# A nanobody against the septation protein SpoVG

The surface covered here on the putative septation protein SpoVG, from a Clostridiales bacterium, combines hydrophobic strand residues, adjoining loops and the start of a helix, with charged side chains around its margins. The binder is a nanobody of 125 residues. Every structure and binding outcome is a prediction, with no measurement behind it.

Target sequence: MVITDVKVRRINSDSKMKAVVSITIDDMFVVHDIKIIDGINGLFVAMPSRKIGDSDYRDIAHPINSETRSYLQEVIFKAYQEQIAADQEAAEQVDVADEAL

Starting nanobody sequence: DVQLVESGGGLVNPGGSLRLSCAASGRTSGIVAMGWFRQAPGKEREFVVAIYNDDTTEDAVSLEGRFTISRDNAKNTVYLQINSLRPEDTAVYYCASTKIDYDDDPDDDEVPAYWGQGTLVTVSS

Numbering runs sequentially along each chain and follows no antibody scheme. At the outset, the binder's CDR1 meets target S55 and F44, while CDR2 lies along target H62 to R69. CDR3 stretches across target I37, G39 and I40 and reaches R10 and Y57, and framework aromatics cover target I40 and N41. Each trial edits the baseline, the leading design at that point.

## Around the target's I40–N41 loop

Trial 1 makes the CDR2 edit A50K, which is predicted to impair binding severely. The original alanine only grazes target N41, and the lysine variant yields no reliable binding geometry, so its contacts are unknown. A long, charged side chain may find neither room nor a compensating partner here.

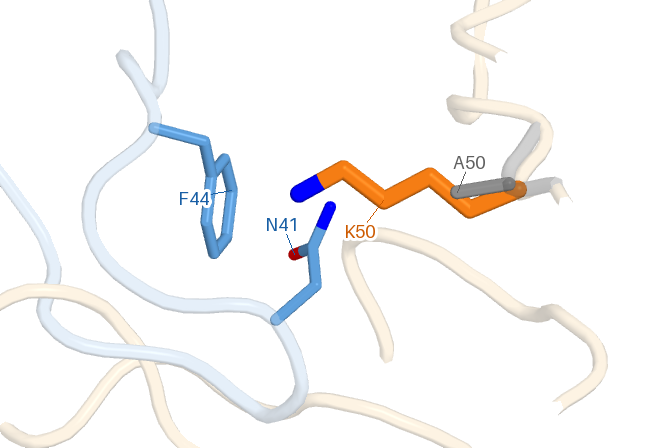
A50K overlaid on the baseline pose near target N41 and F44, with the old side chain gray, the new one orange and target residues blue. Dashes in these pictures mark polar contacts in a single prediction; some don't hold up in repeat predictions, and the text doesn't count them.

In trial 2, A113N in CDR3 leaves the prediction essentially level. Alanine brushes target I40, whereas asparagine rests against both G39 and I40, and binder D54 picks up a contact with target P63. The extra contact brings no evident benefit, and alanine stays.

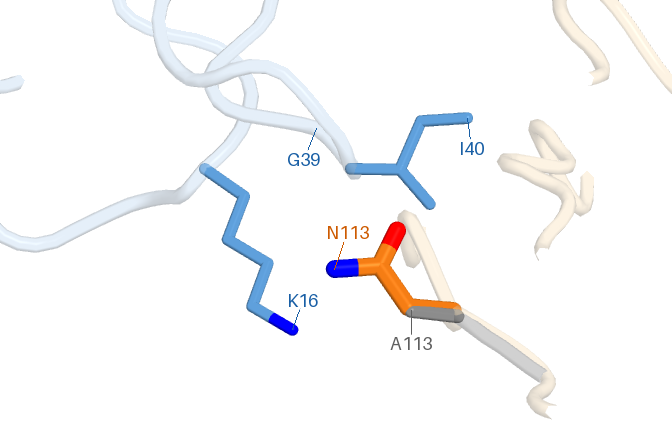
A113N beside target K16, G39 and I40.

## The target's helix and the S55–D59 stretch

Trial 3 pairs T56Y in CDR2 with D107W in CDR3, and the variant is far inferior by the score. In the baseline, binder T56 nestles against target P63, I64, N65 and S66 and hydrogen bonds to R69, while binder D107 forms a salt bridge with target R10. The variant cannot be placed on the target with confidence. Tyrosine may crowd a close-fitting site, and tryptophan removes the charge that pairs with R10, but their effects cannot be separated. Both edits are dropped.

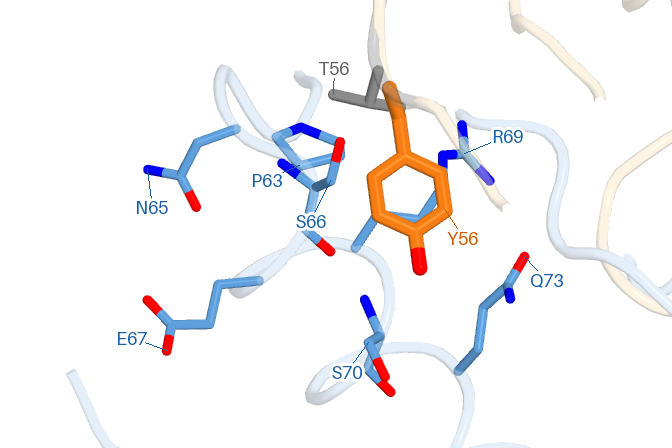
T56Y overlaid on the baseline pose, among target P63, N65, S66 and R69.

The edit in trial 4, N53Q in CDR2, is expected to leave affinity about the same. Asparagine makes only glancing contact with target D59. The longer glutamine lies against D59 and hydrogen bonds to the backbone of target Y57, and binder D54 again gains target P63. Extending a neutral amide apparently achieves little, so the baseline stands.

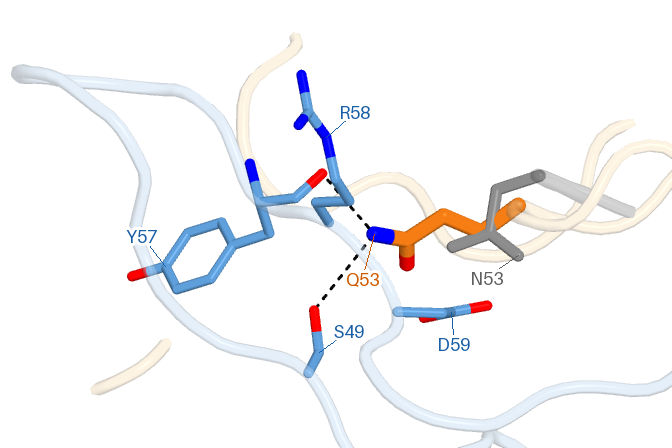
N53Q with target S49, Y57, R58 and D59.

Trial 5 combines S29A in CDR1 with Y52F in CDR2, and the modelled interface improves. Binder residue 29 gives up its hydrogen bond to the backbone of target S55, but stays against that residue and now also meets target Y57. Binder F52 touches target F44 and R69 just as the tyrosine does. Each edit removes a hydroxyl, which may lower the cost of shedding water, although this trial alone cannot apportion the gain. Both enter the baseline.

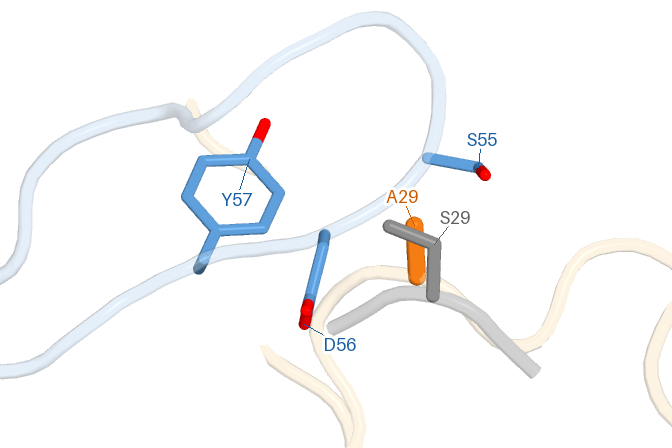
S29A next to target S55, D56 and Y57.

## The hydrophobic patch of target I37, I40 and F44

With A33E in CDR1, trial 6 comes out ahead in the prediction. Alanine scarcely reaches target F44 in this baseline. Glutamate lies against both I40 and F44 and adds a hydrogen bond to the I40 backbone. Although its tip is charged, glutamate has a nonpolar stem, and the gain plausibly comes from filling space that alanine leaves empty. E33 is carried forward.

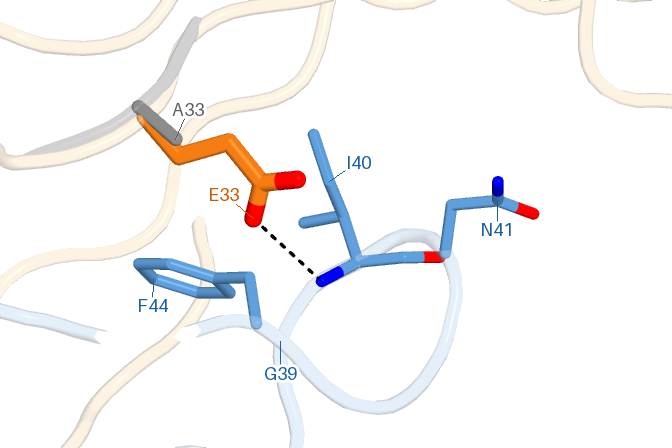
A33E among target G39, I40, N41 and F44.

Trial 7 introduces S97T and V111I, both in CDR3, and is expected to reduce affinity sharply. Binder residue 97 remains at the fringe of target I40, and residue 111 still touches target K16, M17 and I37. The one loss is the contact between binder T98 and target G39, which hardly explains so large a fall. Each edit adds just one carbon, so the loop may be sensitive to extra bulk, but neither can be blamed individually. The pair is discarded.

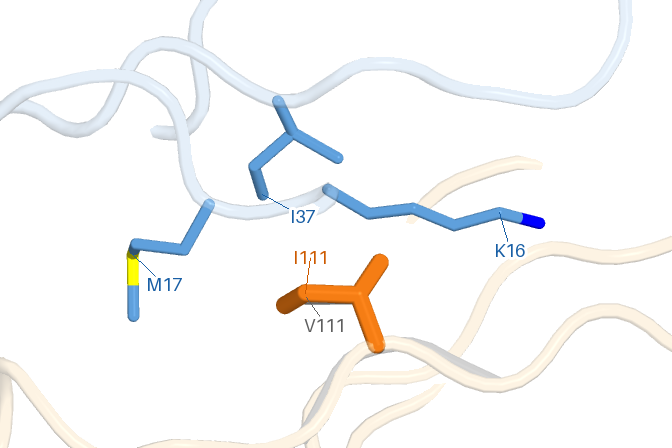
V111I against target K16, M17 and I37.

## CDR2 between target D59 and R69

In trial 8, D54E makes no appreciable difference by the score. Either acid touches target H62 and forms a salt bridge with R69, and either sits close to the like charge of target D59. Glutamate adds contact with target P63, while binder D107 loses contact with target R10. The local balance of attraction and repulsion seems unchanged, and aspartate is retained.

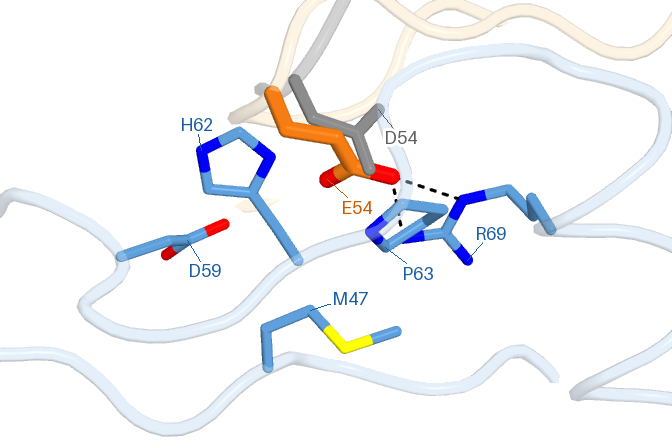
D54E with target D59, H62, P63 and R69.

Trial 9 restores the hydroxyl with F52Y, and predicted binding holds steady. Both rings sit against target F44 and R69, suggesting that the aromatic surface is what counts. Because this reverses half of trial 5 without cost, S29A is the likelier source of that gain, though the baseline has since acquired E33. F52 stays.

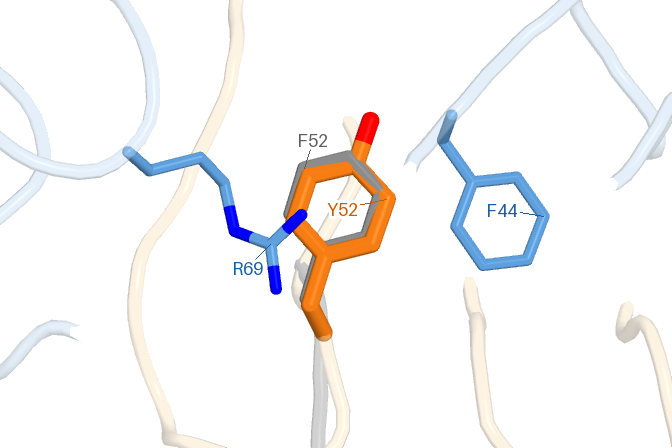
F52Y beside target F44 and R69.

Trial 10 makes the edit N53R, which is predicted to improve binding. In this baseline the asparagine hydrogen bonds to target D59, and arginine replaces that bond with a salt bridge. Elsewhere, binder T56 gains contact with target P63, and binder T57 and Y102 gain hydrogen bonds to target S66 and S49, respectively. Since neutral glutamine brings no gain here, the positive charge is probably the useful feature; it may also soften the repulsion between binder D54 and target D59. R53 joins the baseline.

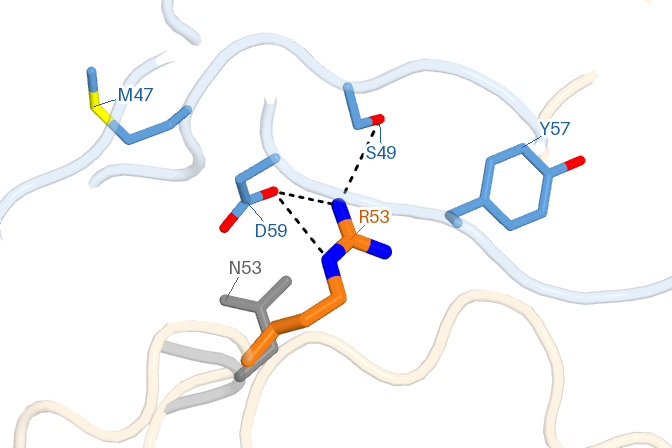
N53R near target S49, Y57 and D59.

## The CDR3 margin beside target I40

A113V, in trial 11, finishes even with the baseline in the prediction. Valine turns alanine's slight touch on target I40 into fuller contact. Pairing aliphatic groups is often favorable, but the area buried here may be too small to matter, and the edit is not kept.

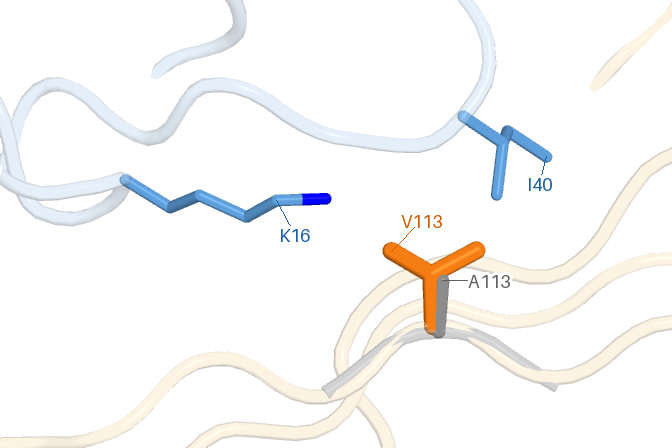
A113V near target K16 and I40.

Trial 12 applies A113N to the present baseline, and expected affinity is again much the same. Asparagine contacts target I40, this time without G39. A polar and a nonpolar replacement thus fare alike, which suggests a tolerant, peripheral position. Alanine remains.

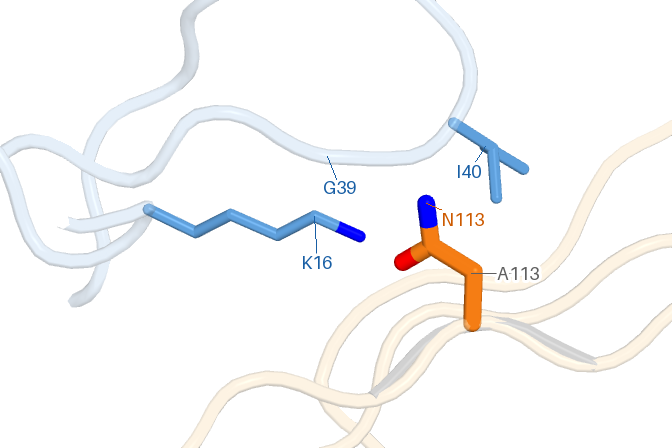
A113N alongside target K16, G39 and I40.

## The contacts with target F44 and R69

Trial 13 repeats D54E, now with binder R53 next door, and the modelled interface neither improves nor deteriorates. Glutamate keeps the salt bridge to target R69, the contact with H62 and the proximity to D59, and again reaches P63. The length of the acid seems unimportant with either neighbor, so D54 stays.

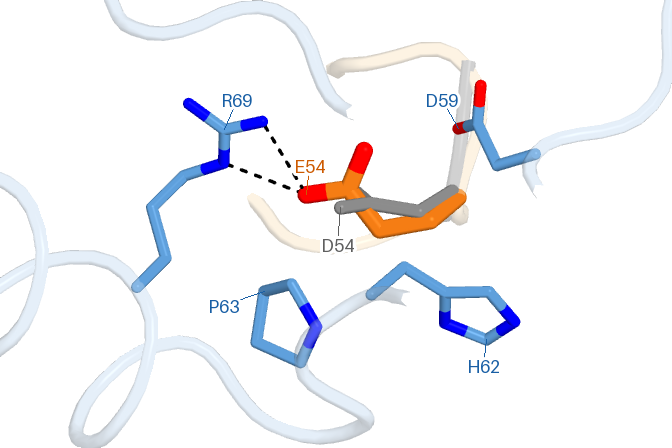
D54E among target D59, H62, P63 and R69.

In trial 14, E33L is on a par with the baseline by the score. Leucine preserves the contacts with target I40 and F44 but cannot make the hydrogen bond to the I40 backbone. That bond is therefore either dispensable or offset by leucine's greater hydrophobicity. What both residues offer over alanine is reach, which supports the space-filling reading of trial 6. Glutamate is retained.

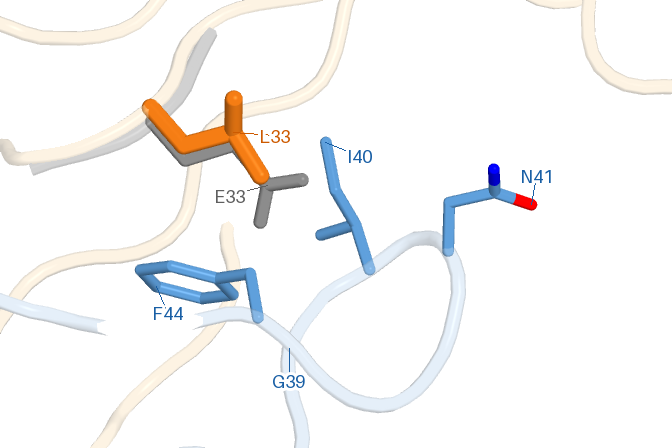
E33L with target G39, I40, N41 and F44.

Trial 15 revisits F52Y, with no meaningful shift in predicted binding. The ring meets target F44 and R69 as before, and the hydroxyl finds no new partner. The baseline keeps phenylalanine.

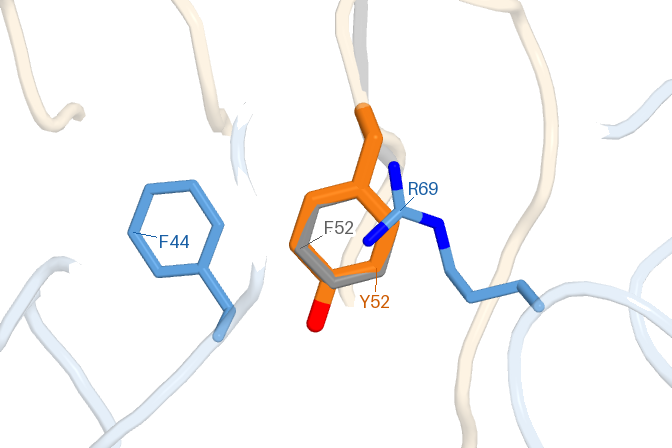
F52Y against target F44 and R69.

Trial 16 joins R53L and T56W in CDR2, and the design falls far behind in the prediction. Leucine touches target Y57 but forfeits the salt bridge to D59. Tryptophan still meets target S66 and R69, yet loses P63, I64, N65 and the hydrogen bond to R69. The losses spread: binder F52 parts from target R69, binder D54 from target H62, and binder T57 loses its backbone hydrogen bond to target S66. This pattern suggests that the bulky indole pushes CDR2 away, although the missing charge could contribute too. Neither edit is adopted.

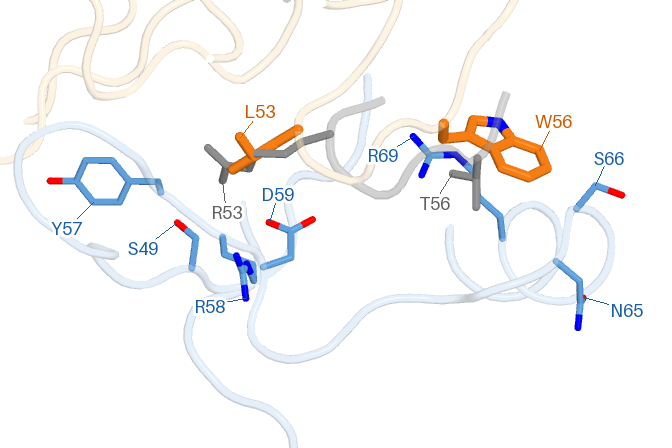
R53L and T56W with target Y57, D59, N65, S66 and R69.

## The interface as a whole

The best design is the one from trial 10, carrying S29A, A33E, Y52F and N53R. It is far superior to the starting nanobody by the score, and its interface is predicted with confidence.

Final nanobody sequence: DVQLVESGGGLVNPGGSLRLSCAASGRTAGIVEMGWFRQAPGKEREFVVAIFRDDTTEDAVSLEGRFTISRDNAKNTVYLQINSLRPEDTAVYYCASTKIDYDDDPDDDEVPAYWGQGTLVTVSS

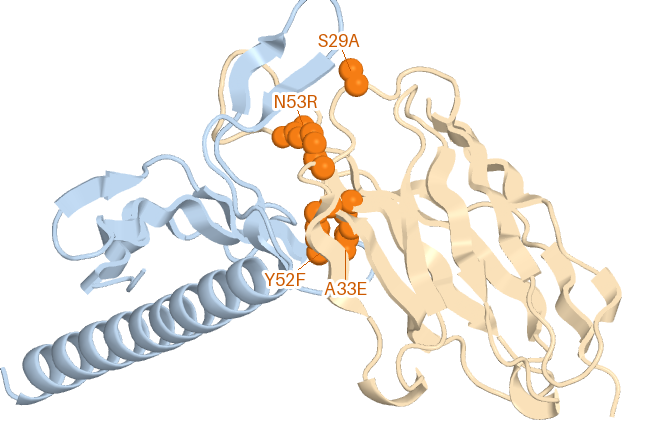
The final complex, with the target pale blue, the binder pale orange and the side chains that differ from the start as orange spheres.

The predictions favor a binder that covers target I40 and F44 closely. Position 33 does better with a side chain long enough to reach both, whether glutamate or leucine, and position 52 accepts phenylalanine or tyrosine. Binder V32, F37, F47, A96, T98, I100 and V111 complete the cover over this patch and its surroundings. Beside target Y57, alanine appears preferable to serine at binder position 29.

Around this patch, the modelled interface favors complementary charge. Arginine at binder position 53 pairs with target D59, and either acid at 54 pairs with target R69. Binder D107 and D109 form salt bridges with target R10 and K35, though their individual value is untested. At the start of the helix, the compact hydroxyl-bearing side chains of binder T56 and T57 hydrogen bond to target R69 and S66.

The predictions argue against lysine at binder position 50. They also advise caution with large aromatics at 56 or 107, leucine at 53, and added bulk at 97 or 111, although these were seen only in paired edits. Extra contact at position 113 offers little. The favored binder fills the space beside target I40 and F44, answers D59 with a positive charge, and stays small where the fit is already close.